# Reshaping a minibinder's interface with a DUF3291 protein

The surface this binder covers is a stretch of helices and adjoining loops on a DUF3291 domain-containing protein from Alphaproteobacteria, where tyrosines and aliphatic side chains lie among arginines and histidines. The binder is a 76-residue miniprotein built from helices and strands. All structures and binding effects here are computed, not measured.

Target sequence: MHHLAVYNFNNFRVRADEPVNQGFHDRNDLNFQAAETSEGFVARSGYEGEERPESWGPQVFPRFHIDNGDGWAPATLSLWRDLTALYAFTYSAIHIEAMRNARQWFDRHTWPPYVLWWVSEGHVPTWQDGCERLEHLHDHGSSSFAFDFKTPFDPDGHRTAFDRAAVPR

Starting binder: MTLEELAEEFPELLEEFEKDPEYNKLDYDADILELDGELFIILNITRKNDSDPQSDDLIDKARDKVASEFPGVEFL

Modelled complex:
């Protein structure tokens, strides 16, 4: 009946096409492939200018965006079956390897690194939705509108529990 | 240090931060894991009070201070 949406956002330290960011670009396809083959993956947005997958609305960024002159920042938007499926991918070895290198590419930030919310099955969230949910999580904390793994909500909007220690790795 | 030792010690550190008059204004969430013999902590720090305009500097300071207590652990 519902799918779990996740949006994440970072700022590049320098323009996206600078050589220091090559390690991010080299890993991007492998991490998308890993997500797409993970148990419980549903779908992800593509990006404007790419043929597939289609972009889920116009590319926009949250108010935290720092424009390095190219108008770009790394962000992803995807749908998952549930909290367990997303958590297992998020802390998989291939994704952790990318996270270990992230300081080379991304500015440190003090807003939430990602945001979660439920969407009805068949609904496709937009980049604008992701930005609004991340900003809401930052401004108001966890709620049924925008949450994280620490303080999750179920599809009916009730506070719920998620046993992260029980997720297989 | 082992994963089990870190899992015992790290929460004790967070309890100290939650008692500190400056750092108790923040919420701390962490995931502790071991990959290929290396220890990692995914540390997320947020505001306790949505209406309190917390400076970004305090969150950065808290993150750096927590990480400094476990120099053999990689914080992500």
């Amino acid at each position: 009946m519902h799918h779990l949406a996740v949006y994440n956002f970072n700022n590049f330290r320098v323009r996206a096409d600078e050589p220091v960011n090559q390690g991010f670009h080299d890993r991007n396809d492998l991490n998308f492939q890993a997500a797409e083959t993970s148990e419980g993956f549903v779908a992800r947005s593509g990006y404007e200018g790419e043929e597939r997958p289609e972009s889920w609305g116009p590319q926009v960024f949250p108010r935290f965006h720092i424009d390095n002159g190219d108008g770009w920042a790394p962000a992803t938007l995807s749908l998952w079956r549930d909290l367990t499926a997303l958590y297992a991918f998020t802390y998989s070895a291939i994704h952790i390897e990318a996270m270990r290198n992230a300081r080379q590419w991304f500015d440190r930030h003090t807003w939430p690194p990602y945001v979660l919310w439920w969407v009805s099955e068949g609904h496709v969230p937009t980049w604008q939705d992701g930005c609004e949910r991340l900003e809401h999580l930052h401004d108001h904390g966890s709620s049924s509108f925008a949450f994280d793994f620490k303080t999750p909500f179920d599809p009916d909007g009730h506070r719920t529990a998620f046993d992260r220690a029980a997720v297989p790795r | 240090m082992t994963l089990e030792e870190l899992a015992e010690e790290f929460p004790e550190l967070l309890e100290e931060f939650e008692k500190d008059p400056e750092y108790n204004k923040l919420d701390y969430d962490a995931d502790i894991l071991e990959l290929d013999g290396e220890l990692f902590i995914i540390l997320n720090i947020t505001r306790k009070n949505d209406s309190d305009p917390q400076s970004d500097d305090l969150i950065d300071k808290a993150r750096d201070k927590v990480a400094s207590e476990f120099p053999g652990v990689e914080f992500l």

At the outset, the binder's first strand runs past target Y87, Y91 and R164, its second and third strands reach target M99 and R100, and its second helix lies beside the target loop carrying T110. Each round mutates the parent sequence, meaning the best design up to that point, and is judged against it.

## Round 1: D50P

The D50P variant is predicted to bind the target better. In a binder loop, D50 rests against target D139 and H140 and hydrogen bonds to the backbone of G141. Proline gives up that bond but keeps the packing, and elsewhere binder D27 gains a salt bridge to target K150. Plausibly it helps to stiffen the loop, or to remove a negative charge beside D139. D50P is carried forward.

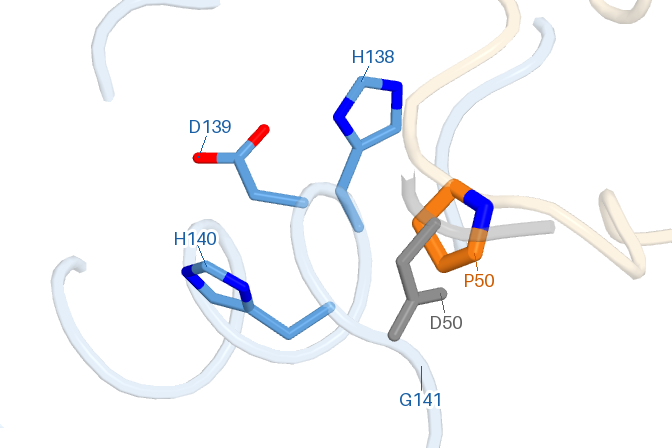
D50P beside target H138, D139, H140 and G141, with the old side chain in gray, the new one in orange and target residues in blue. Here and below, any dashes link polar atoms that lie close in one sampled model; only those that persist from model to model count as bonds in the text.

## Round 2: E74F

With E74F, the binder is expected to engage the target as before. On the third strand, E74 forms a salt bridge with target R100, whereas phenylalanine only grazes target M99. The ion pair seems dispensable, at least when a bulky residue takes its place. The parent sequence stays.

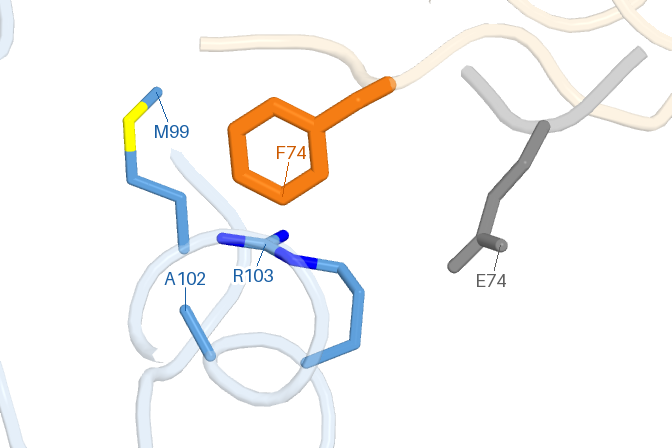
E74F near target M99, A102 and R103, with the old binder laid onto the new pose.

## Round 3: R63Y and L76I

The complex bearing R63Y and L76I is predicted to be about as tight as the parent's. On the second helix, tyrosine keeps the contact with target R108 while removing a close approach of positive charges. On the third strand, isoleucine covers target I96, M99 and R100 just as leucine does. Relieving the repulsion brings no evident gain in this pairing, and neither mutation is kept.

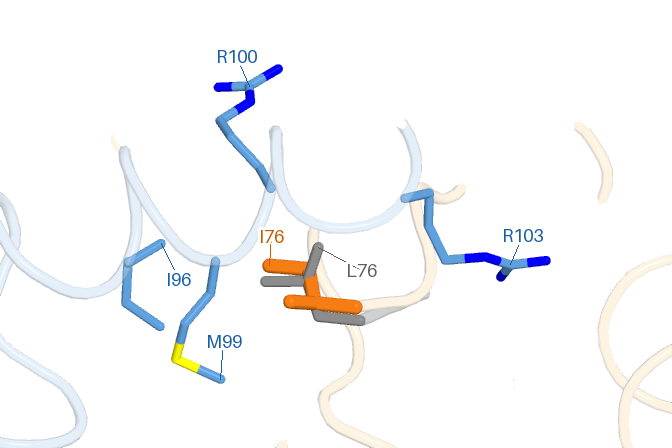
L76I with target I96, M99, R100 and R103.

## Round 4: D31N and E38K

For the variant with D31N and E38K, the prediction is far worse binding. In the parent, first-strand D31 hydrogen bonds to target Y87 and Y91 and pairs with R164 and R169, while second-strand E38 pairs with target R100. The mutant cannot be placed reliably on the target, so there are no new contacts to read. Neutralizing one acid and reversing another probably suits this arginine-rich surface poorly, though the blame cannot be divided. Both mutations are dropped.

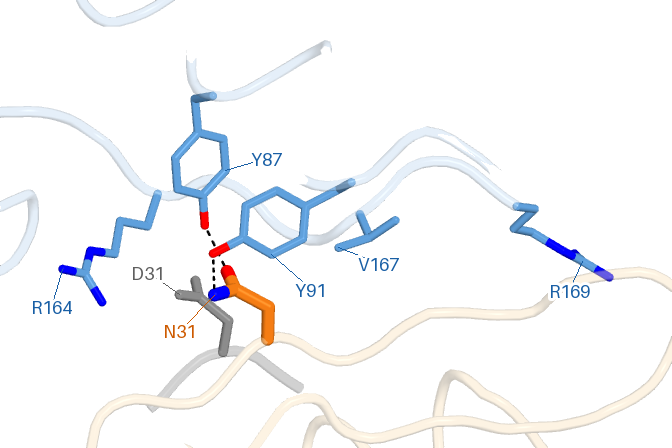
D31N among target Y87, Y91, R164, V167 and R169.

## Round 5: D56N

Given D56N, the binder is modelled to bind as readily as before. The second-helix aspartate leans on target T110; asparagine does too and adds a hydrogen bond, while binder D27 loses its salt bridge to target K150. The charge at position 56 appears to matter little, and the parent is retained.

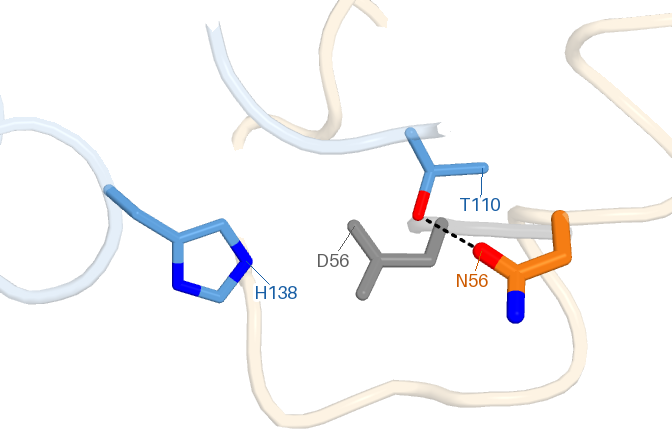
D56N beside target T110 and H138.

## Round 6: R47I

With R47I, the computed complex is likely no tighter or looser than the parent's. On the second strand, R47 hydrogen bonds to the backbone of target H138, and isoleucine trades this for packing against target T110. Either the exchange is even or the arginine contributes little overall. The mutation is not kept.

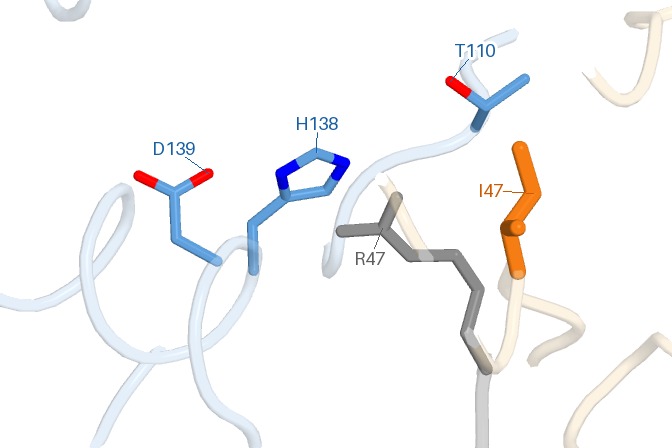
R47I with target T110, H138 and D139.

## Round 7: E74Y

The E74Y variant is predicted to bind about the same. The salt bridge to target R100 goes, and tyrosine settles against target M99 and A102. Target I96 gains contact with binder F40 but loses binder I42 and L76. As with phenylalanine, an aromatic ring seems an adequate substitute with no advantage, so E74 stays.

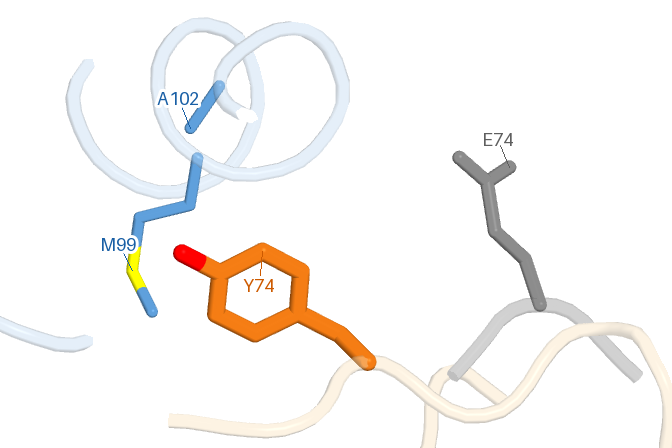
E74Y beside target M99 and A102, with the old binder superposed on the new pose.

## Round 8: R47E

With R47E, the binder is expected to bind the target far more readily. Where arginine reaches the backbone of target H138, glutamate hydrogen bonds to that histidine's side chain, lies against target T110 and makes a main-chain to main-chain hydrogen bond with it. Next door, binder T46 now meets target T110 and W111.

Since isoleucine changes little, simply removing the arginine is unlikely to explain the gain. More probably, a hydrogen bond acceptor suits H138 and the strand sits more snugly along the target loop. R47E joins D50P in the parent sequence.

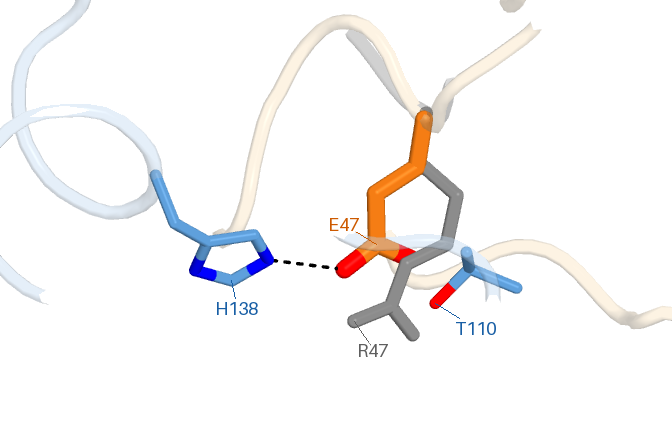
R47E with target T110 and H138, the old binder overlaid on the new pose.

## Round 9: L33Q

The complex carrying L33Q is predicted to be much like the parent's in strength. First-strand L33 touches target Y91 and R169. Glutamine keeps Y91, lets go of R169 and hydrogen bonds to target Y87, while binder F40 and I42 lose some packing. This position apparently tolerates a polar side chain of similar size, but leucine is retained.

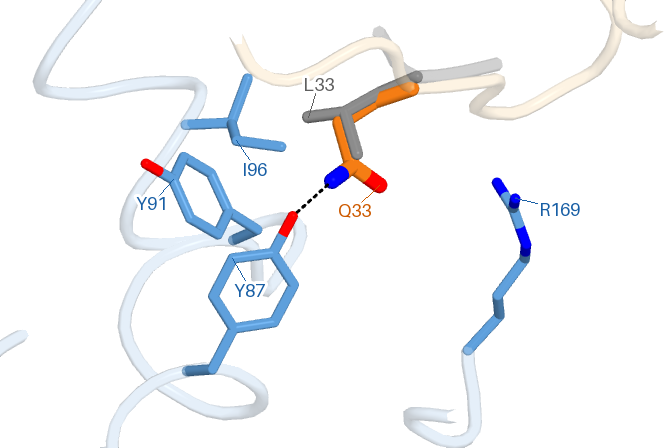
L33Q among target Y87, Y91, I96 and R169.

## Round 10: D56S

For D56S, the prediction is roughly unchanged binding. In the current parent, D56 lies against target R108 and H109 and hydrogen bonds to the H109 backbone. Serine keeps only the R108 contact. Binder D57 loses its salt bridge to that arginine as binder I59 and D60 come into contact with it, so the helix may simply redistribute its hold. The parent stands.

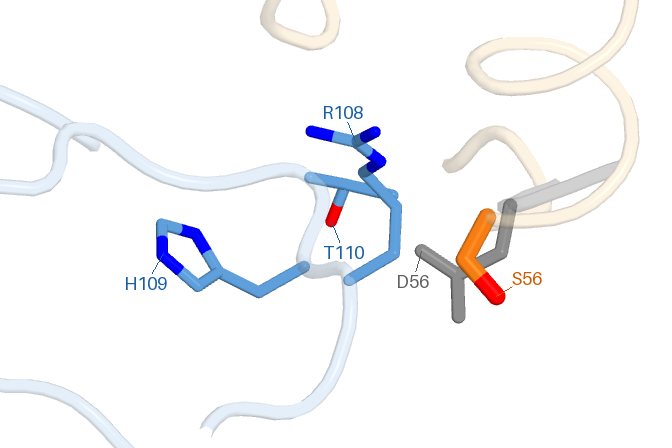
D56S beside target R108, H109 and T110.

## Round 11: D31M

With D31M, the binder is expected to bind far less readily. Methionine still contacts target Y87, Y91 and R164, but it loses the hydrogen bonds to the tyrosines and the salt bridge to the arginine. Binder L33 also parts from target R169.

Here position 31 changes alone, and the result suggests that filling the space is not enough. Tyrosine hydroxyls and a guanidinium group all donate hydrogen bonds, and a carboxylate can accept them while balancing the charge. D31 stays.

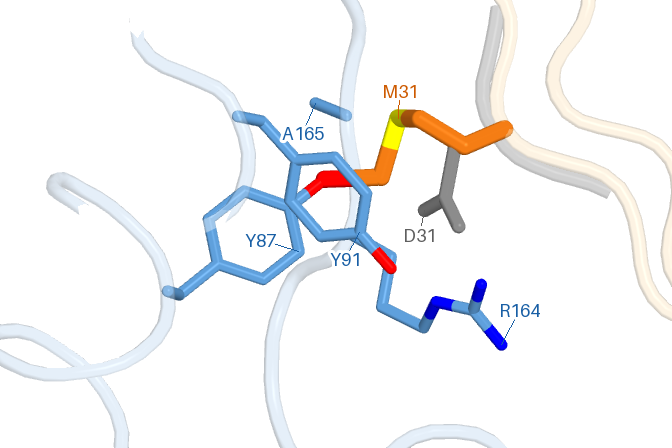
D31M with target Y87, Y91, R164 and A165.

## Round 12: D56V and L76I

The complex bearing D56V and L76I is predicted to be tighter than the parent's. Valine stays against target R108 and H109 without the aspartate's hydrogen bond. I76 reaches target M99 as well as R100, where leucine in this parent meets only R100, and binder E38 loses its salt bridge to R100.

Better nonpolar packing may outweigh the lost polar contacts. L76I brings no gain in round 3, but its partner and parent differ there, so neither mutation can take sole credit. Both are carried forward.

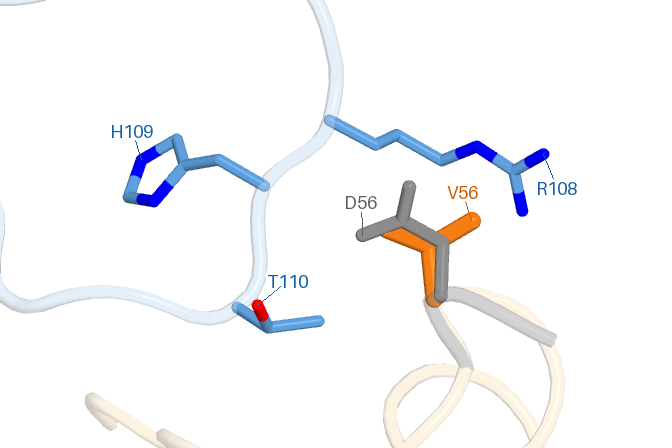
D56V beside target R108, H109 and T110.

## Round 13: R63F

The R63F variant is modelled to bind about as well as its parent. Binder R63 now sits against target R103, another meeting of like charges. Phenylalanine removes it but only brushes R103 and R108, and binder D57 loses its salt bridge to target R108. As with tyrosine earlier, the repulsion seems either minor or offset by other changes. R63 remains.

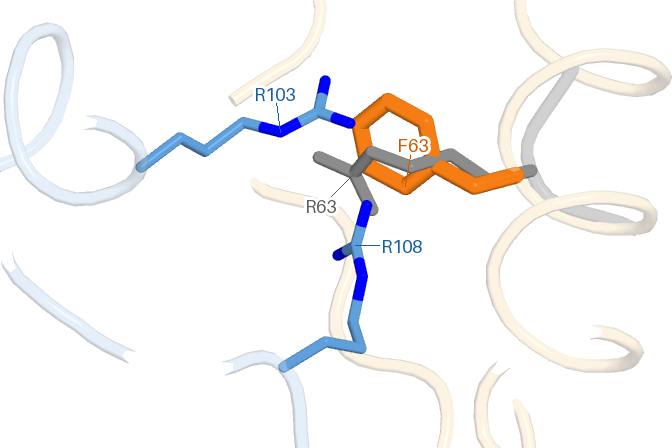
R63F near target R103 and R108.

## Round 14: A7R and E47A

Given A7R and E47A, the binder is predicted to bind less readily. On the first helix, A7 has no consistent partner, while arginine reaches target A165. Alanine at 47 keeps the main-chain bond and packing with target T110 but loses the side-chain hydrogen bonds to T110 and H138. That loss is a plausible cause, although A7R could contribute. Neither mutation is kept.

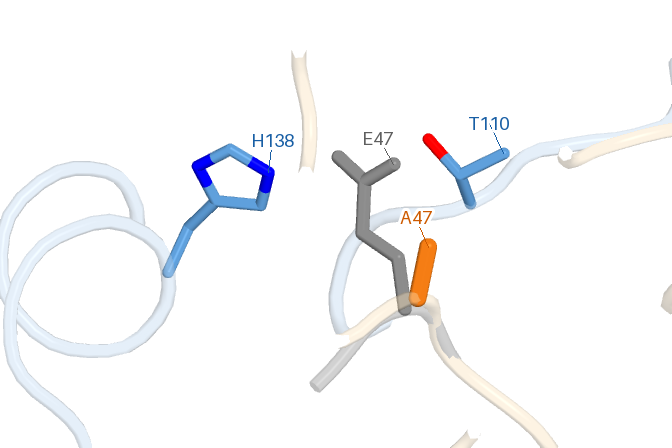
E47A with target T110 and H138.

## Round 15: E74A

With E74A, the computed complex is likely far looser than the parent's. Alanine loses the salt bridge and scarcely reaches target R100. Changes spread to the first strand, where binder Y28 loses its backbone hydrogen bond to target K150 and binder D31 loses its bond to target Y91.

Charge alone is a poor explanation, because phenylalanine and tyrosine are tolerated here, albeit in an earlier parent. A large side chain may help keep the binder seated, but the local contacts do not fully explain so large a drop. E74 stays.

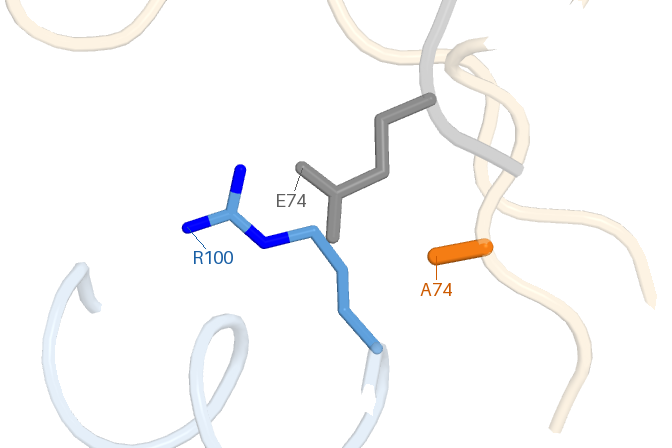
E74A near target R100, with the old binder laid over the new pose.

## Round 16: D31E and L35Q

For the variant with D31E and L35Q, predicted binding is about the same. Glutamate preserves the salt bridge to target R164 and the hydrogen bond to Y87, though not the one to Y91. Further along the first strand, position 35 shifts from target I96 to A93. Set beside D31M, this suggests that the carboxylate matters more than its exact reach. The parent is unchanged.

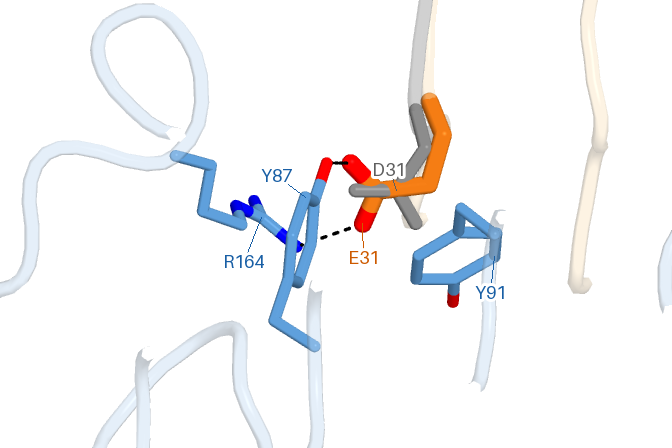
D31E with target Y87, Y91 and R164.

## Round 17: E47L and Q54R

With E47L and Q54R, the binder is expected to bind less readily. Leucine, like alanine, keeps the main-chain bond and packing with target T110 but cannot make glutamate's side-chain hydrogen bonds. Binder loop position 54 only skims T110 as either glutamine or arginine. The contacts again point to position 47, though the added positive charge at 54 cannot be excluded. Both mutations are dropped.

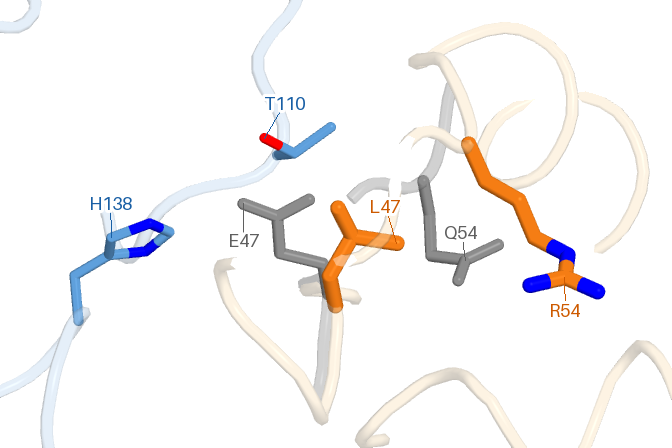
E47L and Q54R near target T110 and H138.

## What this target wants from a binder

The best design carries R47E, D50P, D56V and L76I. It is predicted to bind far better than the start, and its interface is modelled with confidence.

Final binder: MTLEELAEEFPELLEEFEKDPEYNKLDYDADILELDGELFIILNITEKNPSDPQSVDLIDKARDKVASEFPGVEFI

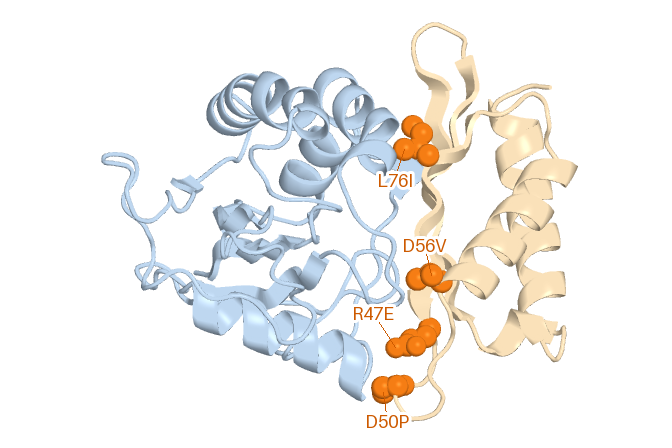
The whole final complex, with the target in pale blue, the binder in pale orange and side chains that differ from the start as orange spheres.

The predictions favor carboxylates placed where the target offers hydrogen bond donors. Binder position 31 wants aspartate, or apparently glutamate, facing target Y87, Y91 and R164. Position 47 does best with glutamate, bonding to target T110 and H138 while its backbone pairs with the target loop. Position 74, near target M99 and R100, seems to need size, with glutamate and aromatic rings faring alike.

Around these sites, the favored design has nonpolar side chains at binder 33, 35, 40, 42 and 76 covering target Y91, I96, M99 and R100, though glutamine is tolerated at 33 and, alongside D31E, at 35. Proline is preferred to aspartate at 50, beside target D139, and V56 with I76 is favored as a pair. Aromatic replacements at 63 offer no evident gain.

The predictions argue most strongly against losing the acid at 31 or trimming 74 to alanine. They also disfavor swapping E47 for a nonpolar residue, though that evidence comes from paired mutations.